# Side-chain edits in a minibinder against a Paenibacillus DUF551 protein

The target is a DUF551 domain-containing protein from Paenibacillus. Its site combines an exposed β-strand, the neighboring loops and strands, and a helix bearing aromatic and basic side chains.

Target sequence: MNWVNIRDIYPDRWVLVEALAAHSNNHIRTIEEMSIVSEYDNPKNAWASYKKLHLSEPTRELYVFYTGNEFIEVIEQPFTGIRGLQ

Starting minibinder, 90 residues: DNGDAVEAKLIIEVPKSEFEEARKKIVKIVRDFLKDYPDEIVMASIGYDKNPDDKDKVTIVVQIIAENDPSSKEVAERLMEKLKKEFIEQ

Backbone model:
Amino acid sequence: MNWVNIRDIYPDRWVLVEALAAHSNNHIRTIEEMSIVSEYDNPKNAWASYKKLHLSEPTRELYVFYTGNEFIEVIEQPFTGIRGLQ
Amino acid sequence: DNGDAVEAKLIIEVPKSEFEEARKKIVKIVRDFLKDYPDEIVMASIGYDKNPDDKDKVTIVVQIIAENDPSSKEVAERLMEKLKKEFIEQ
Repeated sequence: MNWVNIRDIYPDRWVLVEALAAHSNNHIRTIEEMSIVSEYDNPKNAWASYKKLHLSEPTRELYVFYTGNEFIEVIEQPFTGIRGLQ
Repeated sequence: DNGDAVEAKLIIEVPKSEFEEARKKIVKIVRDFLKDYPDEIVMASIGYDKNPDDKDKVTIVVQIIAENDPSSKEVAERLMEKLKKEFIEQ
């Protein structure tokens, strides 16, 4: 699904998504296609779900977004995606 | 609670003509700051909306999600303060 589709289905929600297709340019990652893992009415529960999955499945490219935003982008940290070097 | 996380959010309105420069500056500030704190800040994102009240402006939403512990919370707060100084004052 793309971001427009997700916003239509889950208006004004916090979503945990997995990137299926994405590209990076000048340290910004644009997520072109993603799947819904879960959706919430607040960021804390979305973040909690992210943390559980990140710990158990660290290779999945997961993000928490708010569907009220018309466009979204991720600022790439020095460690690709959200996975930090430990 | 199992959902411990700290969200920090900053809303910035800029003229469309300044949008790309503001976007570049935000990305640079965030990345430069986070080089020293790889474990404290888990996600940084930028959301954009058209301003419904002024078509010549863009609303930028900078969101930082950090671990819910004292050092991570302080890092998030300091980053937000740095962004506020750059875009809210002056």

All structures here are computed, and each outcome reflects a prediction about the interface rather than a measured affinity.

In the starting model, the binder's second strand pairs with target residues 70 to 75. Its first helix lies against target His27, Ile28 and Ile75, while its third strand and nearby loops face target Trp47. Each step edits the reference, meaning the best design so far, and is compared with it. Edited residues always belong to the binder.

## The binder's sheet and first helix

Step 1 changes Ser45 to Thr and Ile65 to Leu, for a predicted gain. Ser45 only grazes the target strand, whereas Thr45, with its added methyl group, reaches target Phe65. Leu65 keeps the contacts with target Trp47 and Val64, and binder Ile41 and Met43 gain contacts with the target helix. Closer nonpolar packing may be responsible, though neither edit is isolated. Both carry forward.

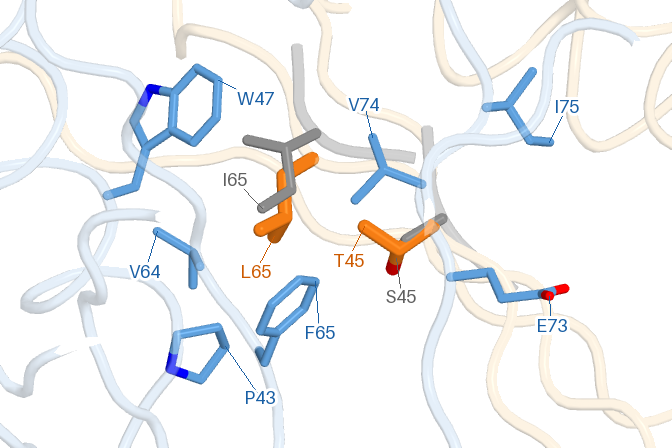
Ser45 to Thr and Ile65 to Leu near target Trp47, Val64 and Phe65, with old side chains gray, new ones orange and target residues blue. Throughout, dashed lines are the polar contacts of just the one model drawn; the discussion ignores those that don't recur across predictions.

In step 2, Ile46 to Thr with Tyr48 to Arg gives a poorer predicted binder. Thr46 preserves strand pairing and contact with target Ile75, but offers less nonpolar surface. Arg48 stays against target Phe71 while losing the tyrosine's packing and hydrogen bond with target Glu73 and its backbone bond to Glu70. Neither edit is kept.

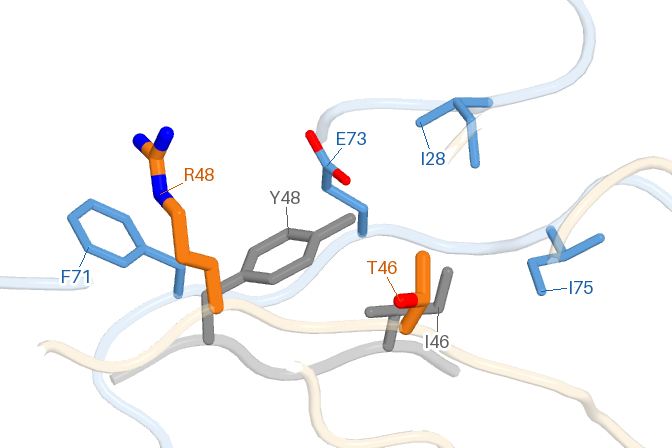
Ile46 to Thr and Tyr48 to Arg beside target Phe71, Glu73 and Ile75.

Step 3, Val27 to Trp and Leu65 to Val, is strongly disfavored by the calculation. The binder can no longer be placed reliably, so its new contacts are unknown. Val27 sits against target Ile28 and Ile75, where an indole may not fit, and the shorter Val65 might also weaken packing. The reference stands.

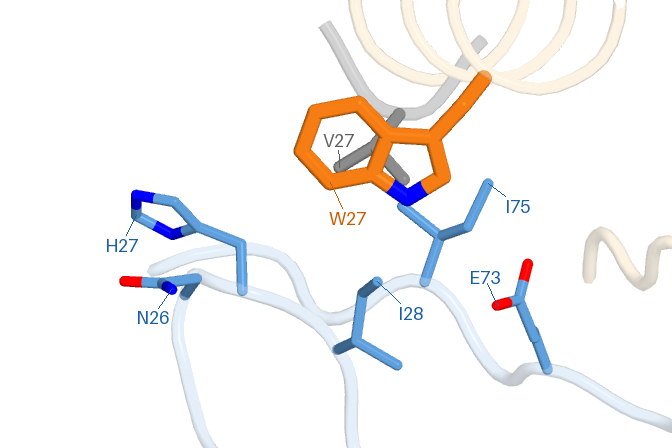
Val27 to Trp with target His27, Ile28 and Ile75.

Step 4 pairs Arg23 to Lys with Met43 to Tyr, and computed binding goes down. Lys23 retains the salt bridge to target Glu73. Tyr43 still meets target Trp47, Tyr50 and Tyr63, but trades packing against Val64 for a hydrogen bond to its backbone. A rigid ring may suit this aromatic cluster less well than flexible methionine. Both edits are dropped.

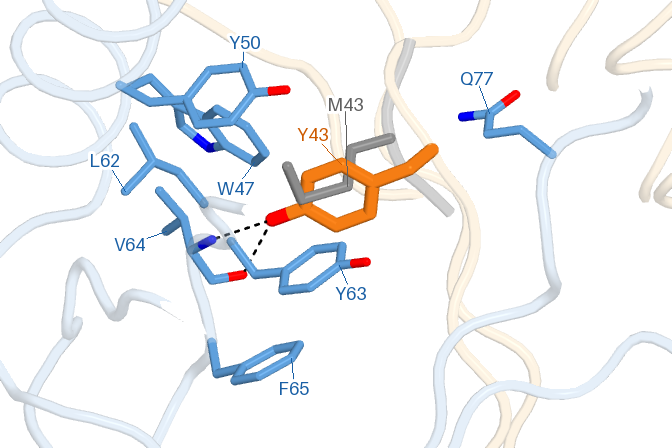
Met43 to Tyr among target Trp47, Tyr50, Tyr63 and Val64.

## The rim of the interface

Step 5 changes only Lys50 to Arg and is predicted to improve binding. At the end of the second strand, this residue keeps its backbone hydrogen bond to target Glu70 and adds a salt bridge to it. The guanidinium group probably reaches the carboxylate more readily than lysine's amine does. Arg50 joins the reference.

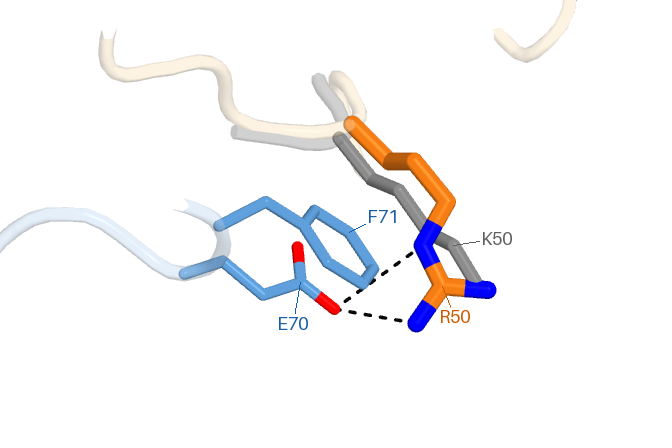
Lys50 to Arg beside target Glu70 and Phe71.

In step 6, Ala5 to Ile and Ile26 to Ala bring a large predicted loss. Loop residue 5 stays on target Trp47 and shifts from Lys44 to Pro43. Ile26 has little target contact to lose, so the contacts explain the drop poorly; shortening it might unsettle the binder's own helix packing. Neither edit is retained.

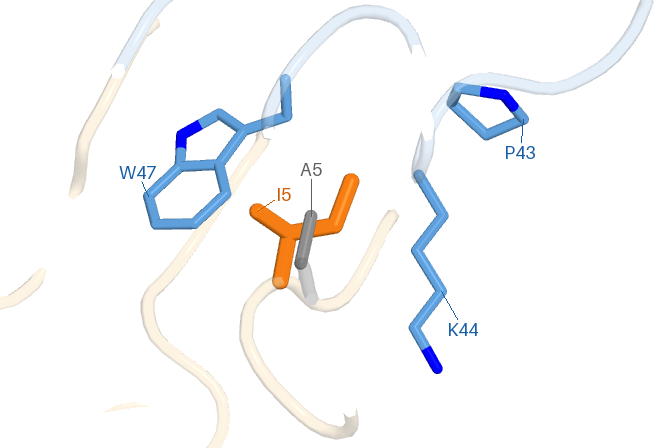
Ala5 to Ile near target Pro43, Lys44 and Trp47.

Step 7 combines Arg50 to His, Ala66 to Val and Glu67 to Trp, giving a much poorer predicted binder. His50 hydrogen-bonds to target Glu70 without the salt bridge. Neither Val66 nor Trp67 holds a steady contact, so the links from position 67 to target Trp47 and Lys51 vanish. Losing charge pairs at both ends of the site plausibly contributes, and the set is discarded.

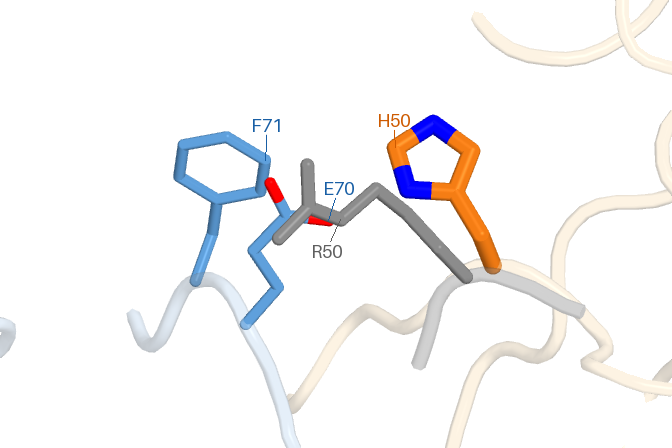
Arg50 to His near target Glu70 and Phe71, with the old binder superimposed on the new pose.

Step 8, Arg31 to Gln with Leu65 to Tyr, is predicted to impair binding. Gln31 still hydrogen-bonds to target His27, but lacks arginine's reach to target Ile75, Pro78 and the backbone of Glu76 and Gln77. Tyr65 keeps target Trp47 and loses Val64. Either edit could be costly, and neither is kept.

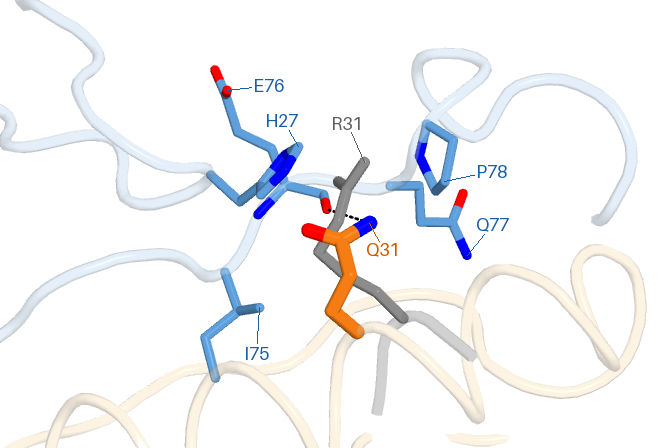
Arg31 to Gln with target His27 and Ile75 through Pro78.

## The target helix and the paired strands

In step 9, Ile41 to Leu and Glu67 to Asp are together favored by the calculation. Ile41 meets only target Trp47, whereas Leu41 also lies against Tyr50, Lys51 and His54 of the same helix. Asp67 preserves the hydrogen bond to target Trp47 and the salt bridge to Lys51. The broader packing is a plausible cause, though the edits are not separated. Both carry forward.

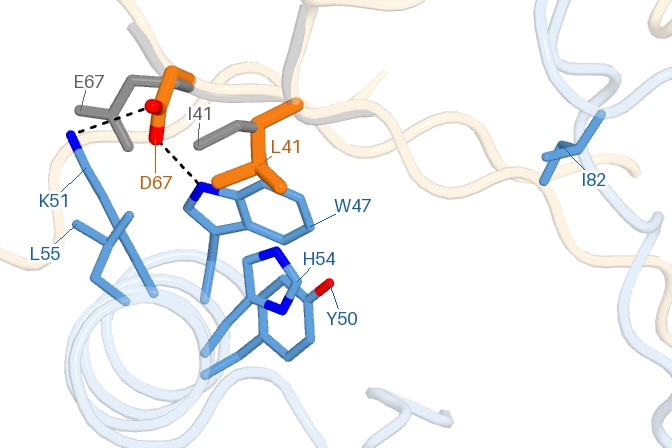
Ile41 to Leu and Glu67 to Asp against target Trp47, Tyr50, Lys51 and His54.

Step 10 changes Thr45 to Gly and returns Leu65 to Ile, and computed binding falls sharply. Gly45 loses target Phe65, while Ile65 keeps the same partners as leucine. Glycine removes a packing group and generally destabilizes strands, either of which may matter here. The reference is unchanged.

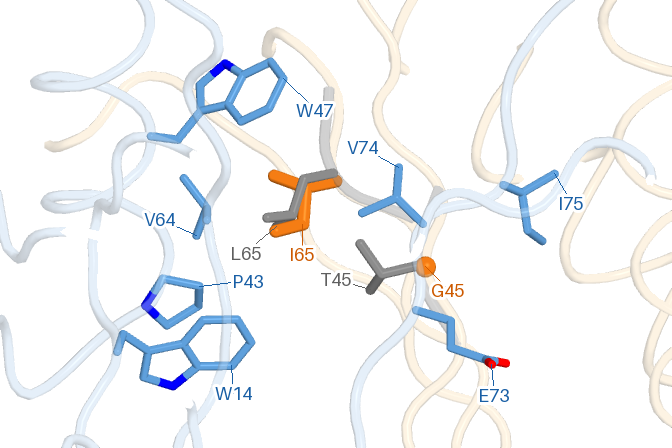
Thr45 to Gly and Leu65 to Ile near target Trp47, Val64 and Glu73 through Ile75.

Step 11 makes Asp4 to Asn, Leu41 to Gly and Tyr48 to Asn, with a large predicted loss. Asn4 picks up target Ala48, but Gly41 gives up nearly all contact with the target helix. Asn48 remains paired with target Phe71 and loses Glu73. Removing large packing side chains probably outweighs the new contact, and none of the edits is adopted.

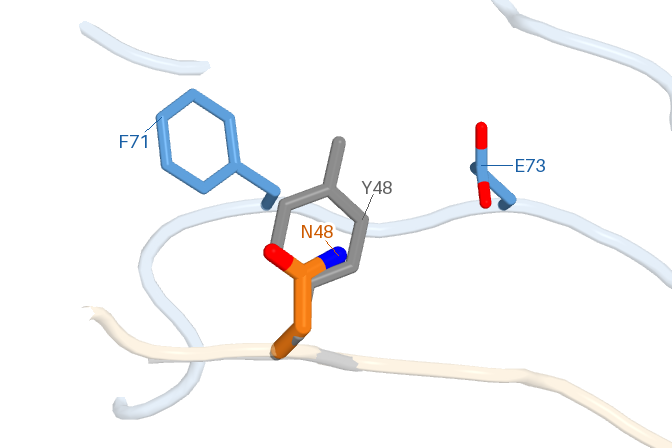
Tyr48 to Asn beside target Phe71 and Glu73.

In step 12, the calculation disfavors Arg23 to Met, Leu41 to Ser and Asp49 to Tyr. Met23 cannot form the salt bridge to target Glu73. Ser41 replaces broad helix packing with a hydrogen bond to target Lys51, and Tyr49 loses the bond to the backbone of target Glu70. Each edit gives something up, and all are dropped.

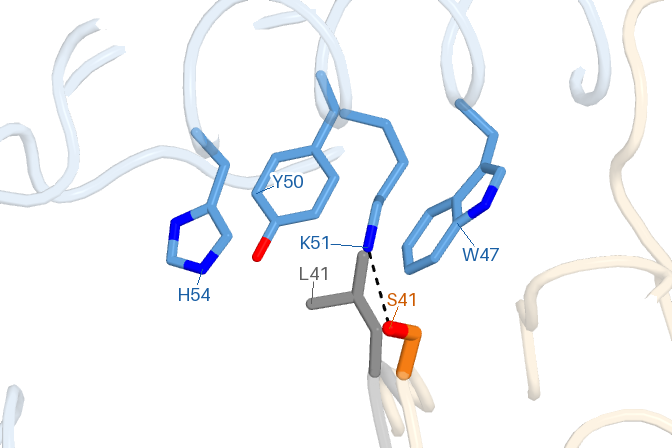
Leu41 to Ser facing target Trp47, Tyr50, Lys51 and His54.

## The binder's N-terminal segment, first helix and loops

Step 13, Glu7 to Leu, leaves computed binding about the same. Both side chains rest against target Trp14 and Pro43 from the binder's first strand, which suggests that this contact does not depend on charge. The reference keeps Glu7.

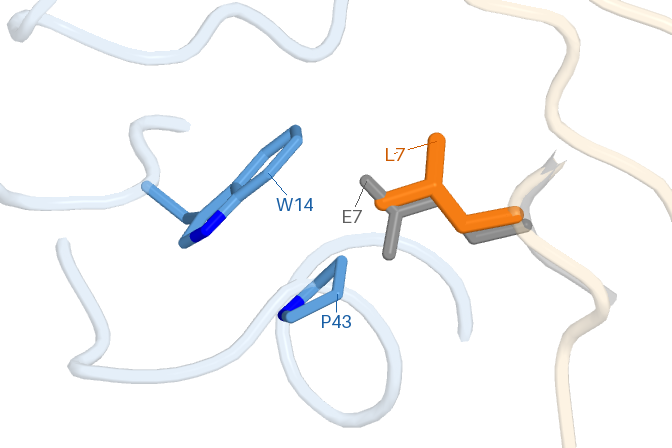
Glu7 to Leu beside target Trp14 and Pro43.

Step 14 changes Val27 to Ala and Asp67 to Gly, yielding a poorer predicted binder. Ala27 reaches target Ile28 but no longer Ile75, which binder Arg31 also loses. Gly67 forfeits the polar links to target Trp47 and Lys51. Both replacements seem too small for their sites, and neither is kept.

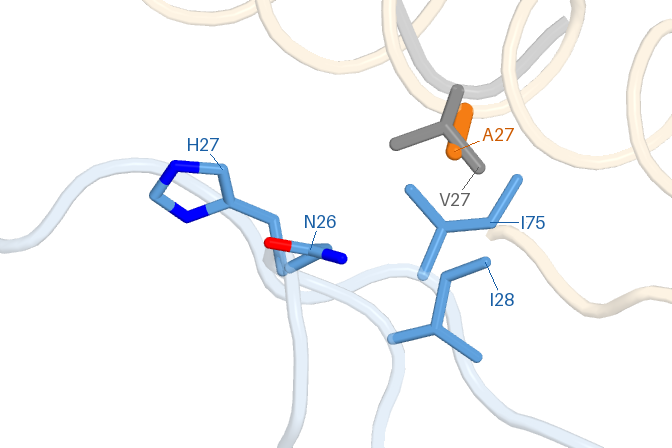
Val27 to Ala near target Ile28 and Ile75.

In step 15, Ala5 to Val makes no appreciable predicted difference. Val5 adds target Pro43 to its contacts, and binder Asp4 forms a salt bridge with target Lys44, but binder Glu7 loses its contact with that proline. These shifts may offset one another. Ala5 stays.

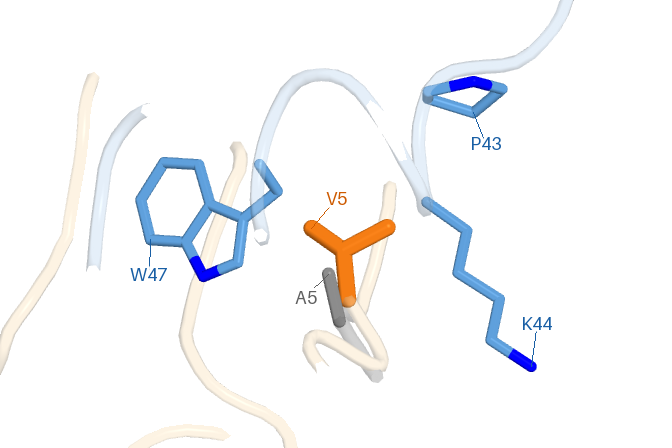
Ala5 to Val with target Pro43, Lys44 and Trp47.

## The binder's second strand and its surroundings

Step 16 combines Thr45 to Gly, Asp49 to Phe and Arg50 to Ile, and is predicted to impair binding severely. Contact with target Phe65 disappears again. The nonpolar residues at 49 and 50 only brush the target, losing the hydrogen bonds and salt bridge to target Glu70. This end of the strand appears to need polar partners, although glycine could account for much of the drop. The set is discarded.

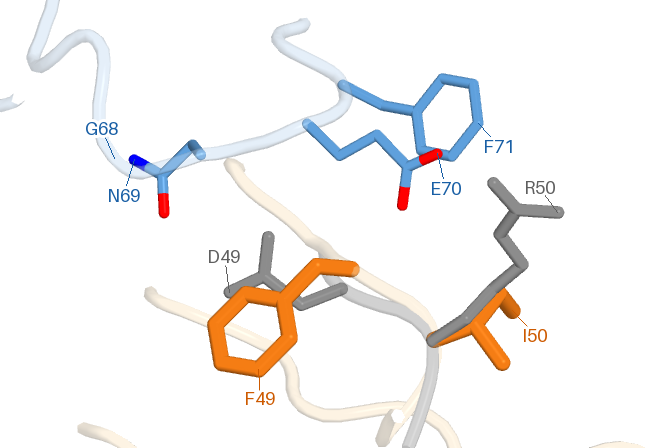
Asp49 to Phe and Arg50 to Ile near target Asn69, Glu70 and Phe71.

With Met43 to Ile and Ala44 to Leu in step 17, computed binding goes down steeply. The shorter, branched Ile43 no longer reaches target Tyr63. Leu44 keeps its backbone pairing with target Ile75 but loses the packing there, as does binder Arg31, perhaps because the larger side chain crowds this spot. Neither edit carries forward.

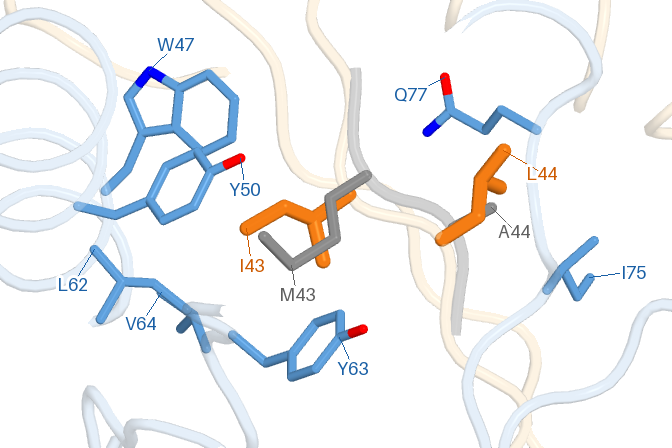
Met43 to Ile and Ala44 to Leu among target Trp47, Tyr50, Tyr63 and Ile75.

Step 18 changes Ala8 to Lys, Pro15 to Lys and Ile46 to Leu, producing a better predicted binder. Neither first-strand position contacts the target steadily, before or after. Leu46, like isoleucine, pairs with the backbone of target Glu73 and leans on Ile75. The contacts do not explain the gain, which could arise within the binder's own fold. All three edits enter the reference.

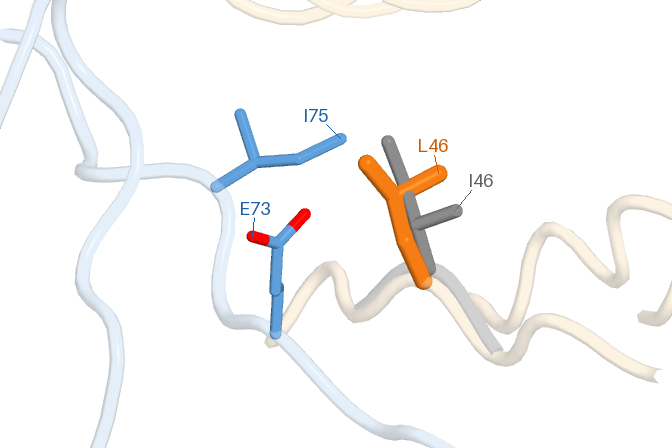
Ile46 to Leu beside target Glu73 and Ile75.

Step 19, Asp4 to Thr, Asp49 to Leu and Asp67 to Trp, is a predicted loss. Position 4 remains marginal. Leu49 touches target Asn69 but lacks the hydrogen bonds to it and to Glu70. Trp67 lies against target Lys51 and Leu55, without the salt bridge or the hydrogen bond to target Trp47. Nonpolar contact seems a poor substitute at these positions, and the edits are dropped.

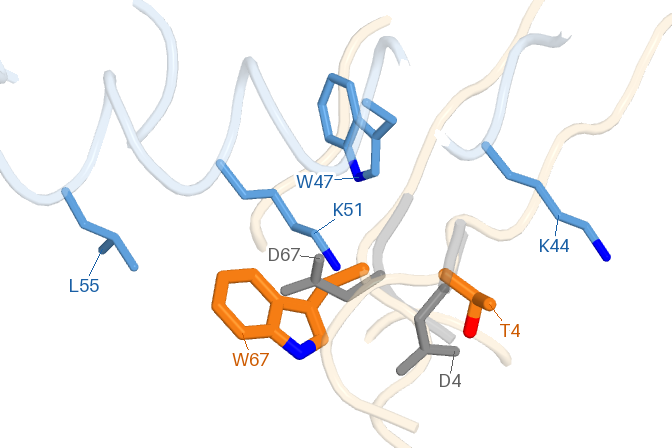
Asp67 to Trp and Asp4 to Thr near target Lys44, Trp47, Lys51 and Leu55.

## The interface as a whole

The best design comes from step 18. It is a far better predicted binder than the start, with a confidently modelled interface. It carries Ala8 to Lys, Pro15 to Lys, Ile41 to Leu, Ser45 to Thr, Ile46 to Leu, Lys50 to Arg, Ile65 to Leu and Glu67 to Asp.

Final sequence: DNGDAVEKKLIIEVKKSEFEEARKKIVKIVRDFLKDYPDELVMATLGYDRNPDDKDKVTIVVQILADNDPSSKEVAERLMEKLKKEFIEQ

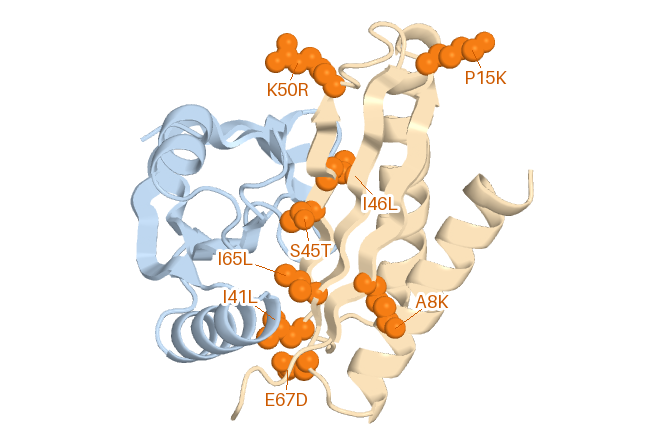
The final complex, with the target pale blue, the binder pale orange and side chains that differ from the start as orange spheres.

The predictions favor a binder strand that pairs with target Phe71, Glu73 and Ile75, carrying a small Ala44, Thr45, an aliphatic Leu46 and an aromatic Tyr48. Around target Trp47, they favor the nonpolar binder residues Leu41, Met43 and Leu65. A modestly sized Val27 on the binder helix covers target Ile28 and Ile75.

At the rim, the favored chemistry is polar: binder Arg50 and Asp49 at target Glu70, a basic residue 23 at target Glu73, a long Arg31 reaching the target's loop backbone, and an acidic residue 67 at target Lys51. Binder positions 5 and 7 tolerate valine and leucine, respectively.

Only Arg50 is isolated as a gain, so the other preferences are inferred from grouped edits. With that limit, the predictions disfavor glycine at binder positions 41, 45 and 67, added bulk at 27 and 44, tyrosine at 43 and 65, and nonpolar replacements for the rim's hydrogen bonds and charge pairs.